Designing a minibinder against a peptidase S24/S26A/S26B/S26C domain-containing protein

The target, from the Bacteroidota/Chlorobiota group, has this sequence: MSKGKYISNVSEIIQIDEELEVPIYSTSFTAGQGVNVMDGIEKETIPKLKDIKPNGTYLIRISGDSMEPKLTLGDIVIVDTTITNFKSGDVVAVCLNGDYIVKIYDPGSLCLYLSSFNQDYEPIRVYEEDECIILGKATKYIRDI

The starting binder is: MTLDEGIKIVKEKYRKMYPEEFKEIGESQLDYFERTVRETGDPPPNLLKNLKDARLLKRLRRQ

In silico complex, binder last:
């Protein structure tokens, strides 16, 4: 154990031997500010981590502040579209009435709410006439230092 | 209209909502949707929050 002038903040060094190419939206998914994203066919390279599935994983770039402080402008969010069941508090990628947004899955007793980490944003109530598709669960994000 | 016809109409409506990047996953999710509606009468949690469509399919299934 190192004793002396500093304390290590590293518990493990992990080598990444493989990379994945996964789809990314070329235009941003706004956190809480619906953006119609029609042309995100580009791919981005990420490390192959044990919890990232090669098929059904999509990357989304955040372009708003409604999910701050958890997600901030420029974050790349990793979405697992193979997850089809959700619990309160999950971060989800959603198509709501043709708008693509990232929000908190917040089911109420009478209706679904899509909430924000940023408390300046009111929860979005999903009404019975709305067309809502939850595309998948956001499981990780990548942020440049 | 029959349940089969109702399911086809709702699936086509939601199929158009998937971005091109999600088309393959969208087809898989729509197949799961159909099985869930046929077996339980309710859509799966990740799809179909349009309550008018859900009520229509539930009515057709009971016929």
């Amino acid at each position: 154990m190192s004793k002396g002038k500093y304390i290590s903040n590293v518990s493990e060094i992990i080598q990444i031997d493989e990379e994945l190419e996964v789809p990314i939206y070329s235009t941003s998914f706004t956190a809480g500010q619906g953006v119609n994203v029609m042309d995100g066919i580009e791919k981005e390279t990420i490390p192959k981590l044990k919890d990232i599935k090669p098929n059904g994983t999509y990357l989304i770039r955040i372009s708003g502040d409604s999910m701050e402080p958890k997600l901030t402008l420029g974050d790349i969010v990793i979405v697992d579209t193979t997850i089809t069941n959700f619990k309160s508090g999950d971060v989800v990628a959603v198509c709501l009435n043709g708008d693509y947004i990232v929000k908190i899955y917040d089911p109420g007793s009478l209706c679904l709410y899509l909430s924000s980490f940023n408390q300046d944003y009111e929860p979005i109530r999903v009404y019975e006439e709305d067309e809502c598709i939850i595309l998948g669960k956001a499981t990780k994000y990548i942020r440049d230092i | 209209m029959t349940l089969d016809e109702g399911i086809k109409i709702v699936k086509e409506k939601y199929r158009k909502m998937y971005p091109e990047e999600f088309k393959e996953i969208g087809e898989s999710q729509l197949d799961y949707f159909e099985r869930t509606v046929r077996e339980t009468g309710d859509p799966p949690p990740n799809l179909l929050k349009n309550l008018k469509d859900a009520r229509l399919l539930k009515r057709l299934r009971r016929q």

All structures and binding effects here are predictions from computer models, not measurements.

The first design makes the substitution Glu20→Pro in a loop of the starting binder, which has no reliable placement on the target. Predicted binding is improved. The binder now settles into a pose, although Pro20 makes no lasting contact itself. Proline restricts the backbone, so it may shape the loop for its neighbors. This becomes the parent sequence, the one new designs are built on and compared with.

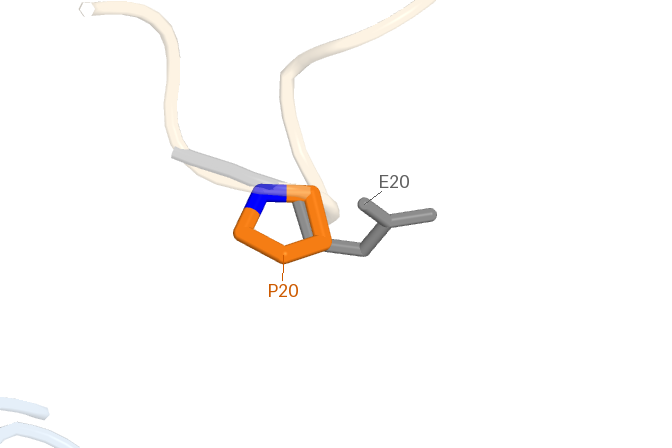
Glu20→Pro, with the old binder overlaid on the new pose and no target residue near enough to draw; close-ups show old side chains in gray, new ones in orange and target residues in blue. Dashes in these pictures mark polar contacts in a single prediction; the text follows the consensus of the predictions, so the two can differ.

Next comes Gln29→Ile in the binder's second helix, where the glutamine hydrogen-bonds to the backbone of target Thr81. Predicted binding is reduced, and the pose becomes uncertain. Isoleucine's side chain cannot form that bond, which is the likely cost.

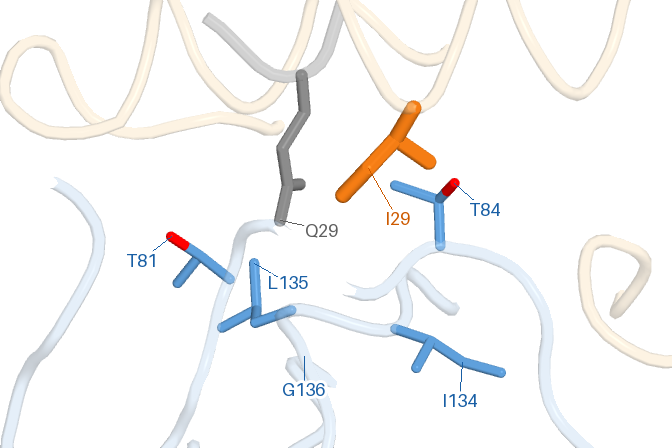
Gln29→Ile near target Thr81, Thr84 and Leu135.

Glu21→Asp shortens a loop residue that lies against target Tyr25 and Tyr100, hydrogen-bonding to the former through its backbone and also to the latter. The result is reduced predicted binding, with no dependable pose. The charge is the same, so aspartate may simply lack the reach for these contacts without finding replacements.

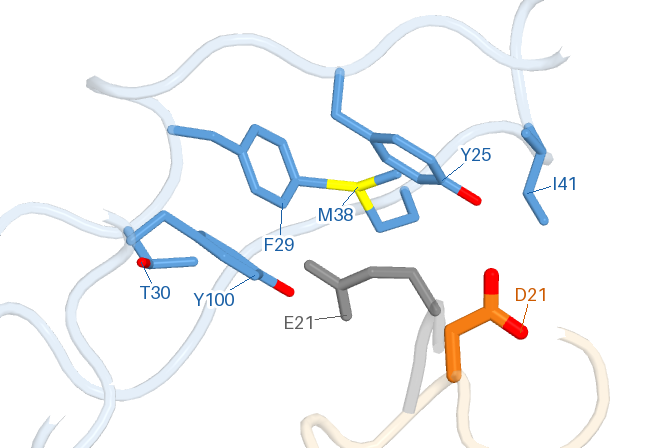
Glu21→Asp overlaid on the parent's pose, near target Tyr25, Ile41 and Tyr100.

Gln29→Phe puts an aromatic ring in place of the glutamine that bonds to the backbone of target Thr81. Predicted binding falls sharply, and the model cannot place the binder with confidence. Like isoleucine, phenylalanine offers no polar partner for that backbone, and its bulk may make matters worse.

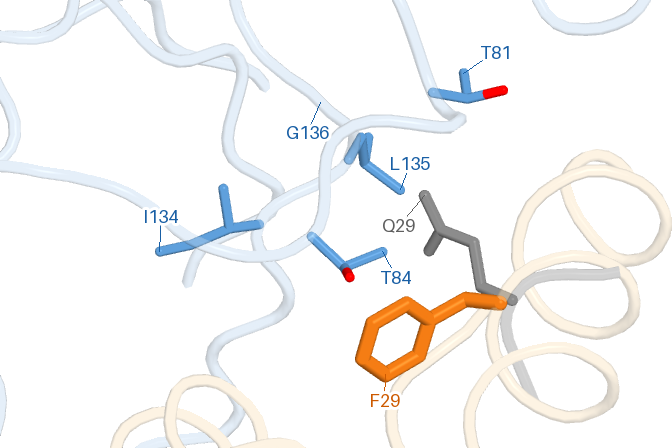
Gln29→Phe overlaid on the parent's pose, near target Thr81, Thr84 and Leu135.

The next design pairs Gly6→Ala, at a first-helix position with no steady target contact, with Pro45→Asn, at a loop position resting on target Asn85. Predicted binding is greatly improved, and both enter the parent sequence. The pose shifts: Asn45 packs on target Asn85 and Phe86, bonding to Asn85 through its own backbone and to the backbone of Phe86. Binder Pro44 also gains a contact with target Thr84. Asparagine can donate hydrogen bonds where proline cannot, while Ala6, still without a contact, may steady its helix. Their shares of the gain cannot be separated.

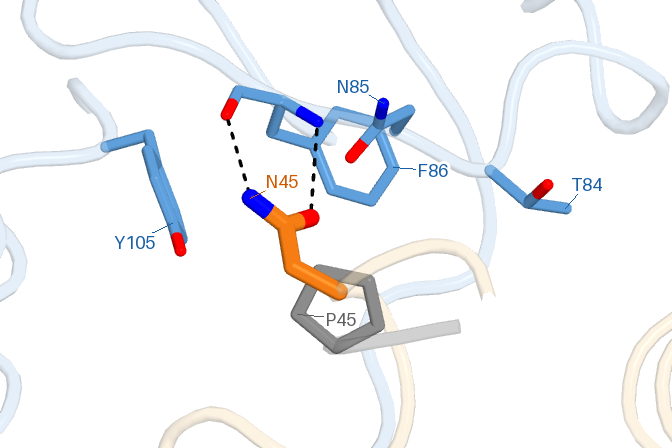
Pro45→Asn beside target Thr84, Asn85, Phe86 and Tyr105.

Tyr18→Phe, Glu21→Phe and Asn46→Gln arrive together. In the parent sequence, Tyr18 lies on target Ile133 and Leu135, Glu21 touches Tyr25 and bonds to Tyr100, and Asn46 packs on Thr84 and Phe86, with a backbone-to-backbone bond to Thr84. Predicted binding is much reduced, and no trustworthy pose remains. Removing polar groups at 18 and 21 or lengthening residue 46 could each be responsible.

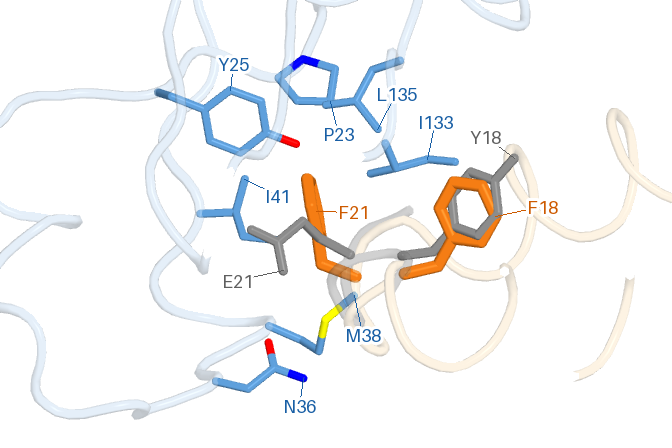
Glu21→Phe and Tyr18→Phe overlaid on the parent's pose, near target Tyr25, Ile41, Ile133 and Leu135.

Leu48→Val trims a binder loop residue that has no consistent contact. Predicted binding is essentially unchanged, and the parent sequence stays. Val48 makes no steady contact either, but the pose moves. Binder Met17 reaches target Ile133 and Asn45 adds bonds to Thr84 and Tyr105, while binder Lys52 loses Leu110 and Glu128. These gains and losses appear to cancel.

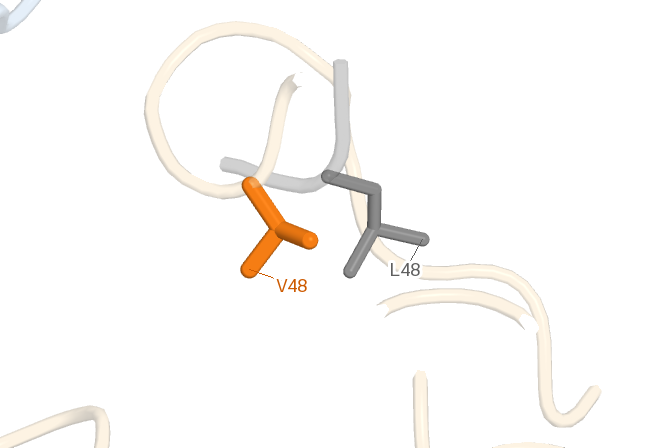
Leu48→Val, with no target residue close enough to draw.

Asn45→Val replaces the residue that packs against and hydrogen-bonds to target Asn85 and Phe86. This time predicted binding drops steeply. Val45 only grazes Asn85, Phe86 and Tyr105, and neighboring binder Asn46 loses its backbone bond to Thr84. Contacts gained elsewhere do not compensate. Since this substitution stands alone, it is good evidence that this target loop favors asparagine, probably for its hydrogen-bonding amide.

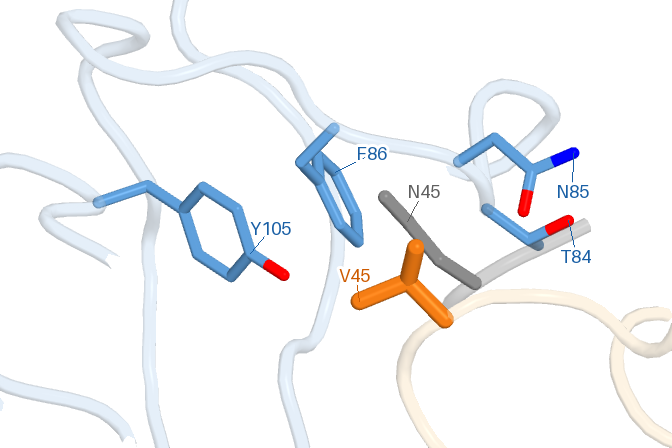
Asn45→Val beside target Asn85, Phe86 and Tyr105.

Tyr14→Leu and Ile25→Tyr alter the binder's first and second helices, where Tyr14 rests on target Ile133 and Ile25 on target Thr81. Predicted binding is greatly reduced, with no clear pose. Leucine may cover too little of Ile133, or tyrosine may crowd Thr81, but the pair does not tell us which.

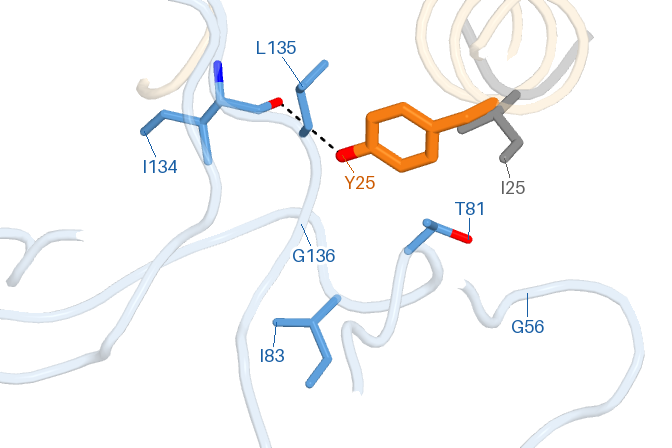
Ile25→Tyr near target Thr81, Ile83 and Leu135.

Ser28→Ile, Leu48→Val and Asp53→Glu change positions in the second helix, a loop and the third helix, none in steady contact with the target. Together they improve predicted binding and join the parent sequence. The new side chains also lack steady contacts, and the changes around binder Met17, Asn45 and Lys52 repeat those seen with Val48 alone. Contacts therefore do not explain the gain. Ile28 or Glu53 may help by stabilizing its helix.

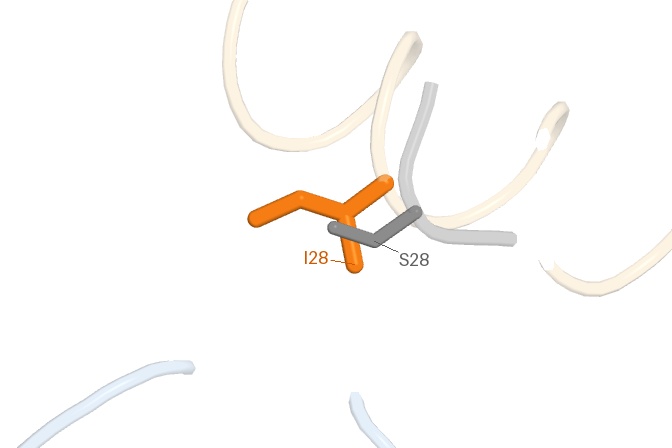
Ser28→Ile, with no target residue within drawing distance.

The following design combines Tyr18→Trp, Phe22→Trp and Asn46→Val. Tyr18 covers target Ile133 and Leu135, and Phe22 sits among Tyr25, Tyr58, Tyr100 and Leu135. Asn46 touches Phe86 and pairs its backbone with those of Thr84 and Ile134. Predicted binding is far weaker, and the pose is no longer well defined. The tryptophans may be too large, or branched valine may distort the backbone pairing.

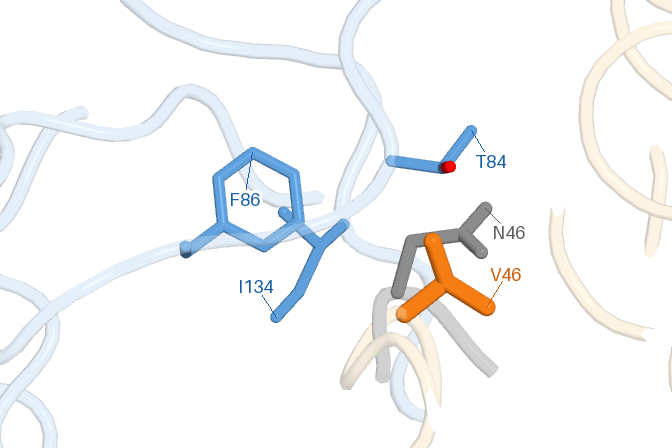
Asn46→Val near target Thr84, Phe86 and Ile134.

Pro19→Ile and Phe22→Met act on the same binder loop. Pro19 contacts target Cys95 and Tyr100, while Phe22 contacts Tyr25, Tyr58, Tyr100 and Leu135. The pair reduces predicted binding. Ile19 keeps only Tyr100, Met22 keeps only Tyr25 and Tyr58, and binder Glu21 loses its bond to Tyr100. The original rigid rings probably fit this largely aromatic surface better, though neither substitution is tested alone.

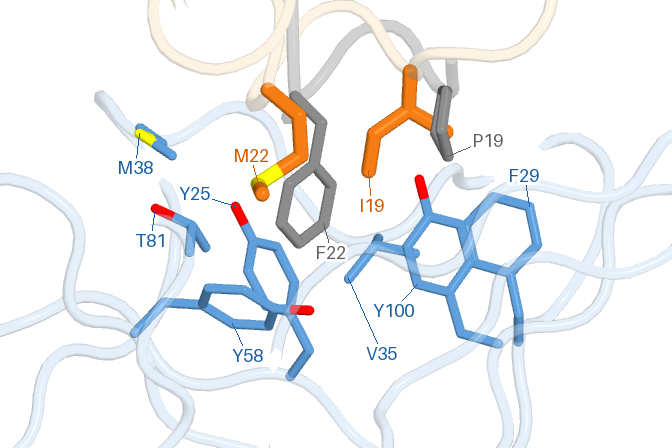
Phe22→Met and Pro19→Ile near target Tyr25, Tyr58 and Tyr100.

Lys49→Leu removes a loop lysine that packs on target Leu112 and Cys132 and bonds to the Cys132 backbone. Predicted binding is improved, so Leu49 is carried into the parent sequence. It has no steady contact of its own. Instead, binder Val48 takes over Leu112 and Cys132 and forms a backbone-to-backbone bond with Cys132. The loop seems to reseat with valine on this hydrophobic patch, apparently outweighing the contacts lost between binder Phe22 and target Tyr100 and between binder Leu47 and target Ile133.

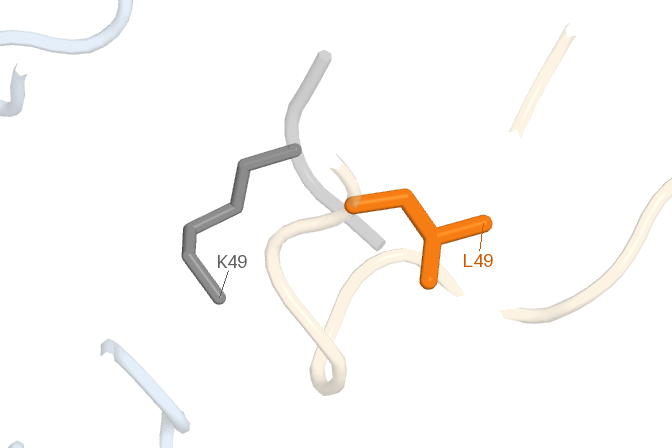
Lys49→Leu, with the old binder overlaid on the new pose and no target residue near enough to draw.

Tyr18→Phe, Phe22→Leu and Val48→Ala each make a side chain smaller. Tyr18 touches target Ile133 and Leu135; Phe22 touches Tyr25, Tyr58, Thr81 and Leu135; and Val48 touches Leu112, Cys132 and Ile134. A large reduction in predicted binding follows. Phe18 keeps its contacts, but Leu22 retains only Leu135, and Ala48 only Cys132, without the backbone bond. Binder Leu51 also lets go of target Glu128. The lost packing at 22 and 48 is the likeliest explanation.

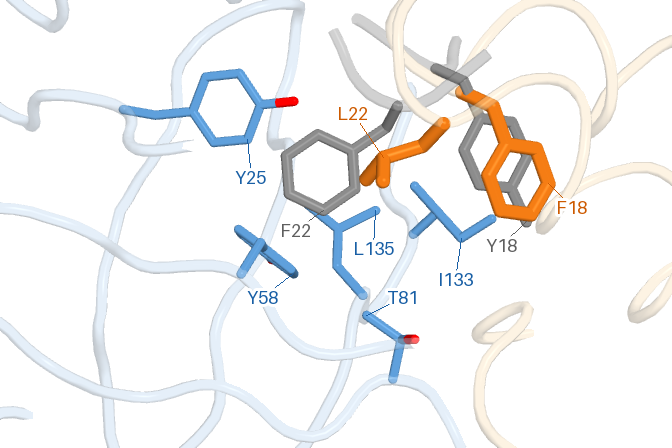
Phe22→Leu and Tyr18→Phe near target Tyr25, Tyr58, Ile133 and Leu135.

Asn45→Leu comes with Val48→Ile. Asn45 bonds to target Thr84, Asn85, Phe86 and Tyr105, and Val48 occupies the Leu112, Cys132 and Ile134 patch. Here predicted binding is reduced. Leu45 preserves the packing and the bonds made by its backbone, but loses the bonds to Phe86 and Tyr105. Ile48 covers the same patch without the Cys132 backbone bond, and binder Leu51 again loses target Glu128. The cost plausibly lies in these missing hydrogen bonds, at either position or both.

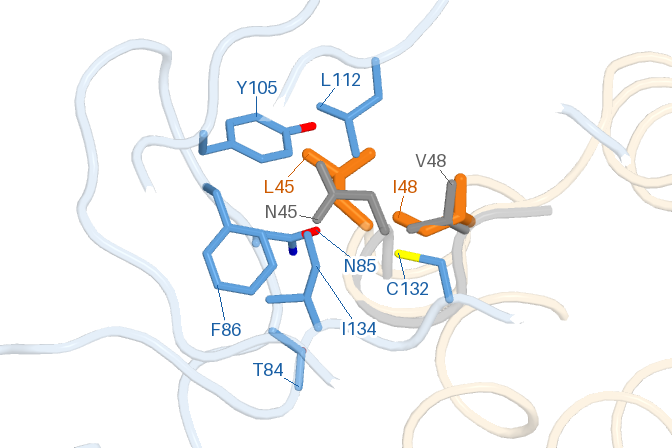
Asn45→Leu and Val48→Ile near target Phe86, Tyr105, Leu112 and Cys132.

Glu21→Ser changes a residue that now lies on target Tyr25 and Ile41 and bonds through its backbone to Tyr58. Predicted binding stays about the same, and the parent sequence keeps glutamate. Ser21 gives up Tyr25, retains Ile41 and Tyr58, and adds hydrogen bonding to target Asp39. A short side chain thus seems acceptable if it finds a new partner. Aspartate, tried in an earlier pose, would carry the same charge as Asp39.

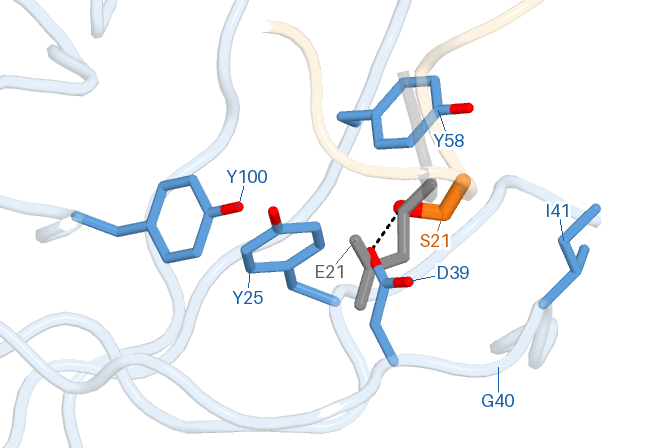
Glu21→Ser near target Tyr25, Asp39, Ile41 and Tyr58.

Pro19→Gln, Gln29→Met and Leu47→Ile make up another design. Pro19 rests on target Tyr100, Gln29 packs on Thr84 and bonds to the backbones of Thr81 and Leu135, and Leu47 just brushes Cys132. Predicted binding is strongly reduced, leaving no reliable pose. Losing the amide at 29 fits the earlier isoleucine and phenylalanine results, but the other substitutions may contribute.

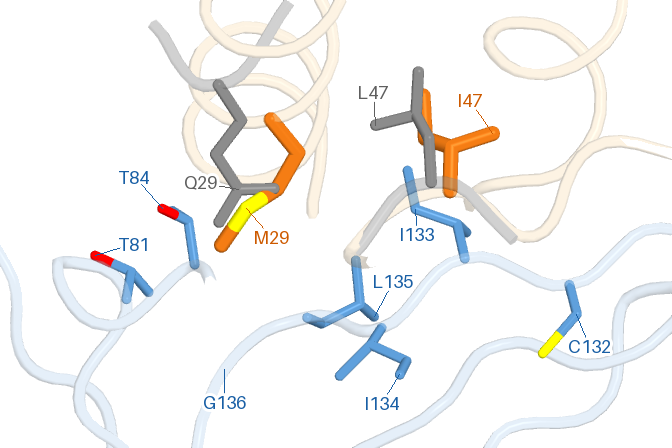
Gln29→Met and Leu47→Ile near target Thr81, Thr84, Cys132 and Leu135.

The best design overall is the one that introduced Lys49→Leu. It also carries Gly6→Ala, Glu20→Pro, Ser28→Ile, Pro45→Asn, Leu48→Val and Asp53→Glu, and it has a confidently modelled interface and far better predicted binding than the start.

Its sequence is: MTLDEAIKIVKEKYRKMYPPEFKEIGEIQLDYFERTVRETGDPPNNLVLNLKEARLLKRLRRQ

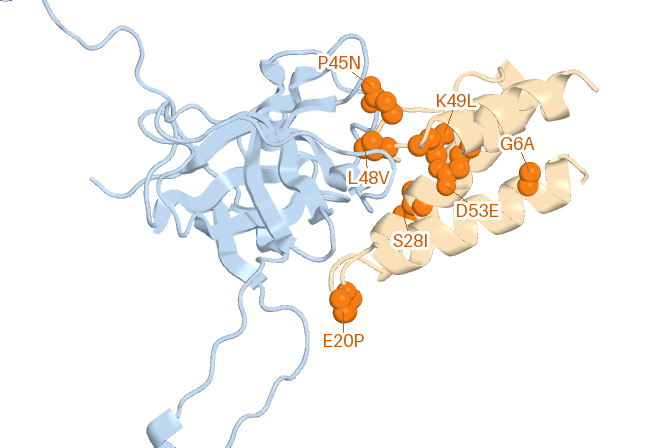
The final complex, with the target in pale blue, the binder in pale orange and side chains that differ from the start as orange spheres.

For this target, the predictions favor aromatic and hydrophobic packing combined with well-placed hydrogen bonds. Binder Tyr14, Met17 and Tyr18 cover target Ile133, while Pro19, Phe22 and Ile25 lie across the surface formed by Tyr100, Tyr25, Tyr58, Thr81 and Leu135. Phenylalanine appears the right size at 22, as does valine at 48 against target Leu112, Cys132 and Ile134. Designs with larger or smaller residues at these positions fare worse once those contacts are in place, though always alongside other substitutions.

The clearest preferences are for amides: binder Gln29 against the backbone of target Thr81 and Leu135, and Asn45 against the loop from Thr84 to Phe86 and nearby Tyr105. Hydrophobic replacements at either position are best avoided. The predictions also favor preserving the backbone pairing of binder Asn46 and Val48 with the target, and the hold of Leu51 on target Glu128. Position 21 accepts glutamate or serine, while aspartate is disfavored in the pose tested. Finally, binder Pro20 and Leu49 are worth keeping even without steady contacts, probably because they position the neighbors that do touch the target.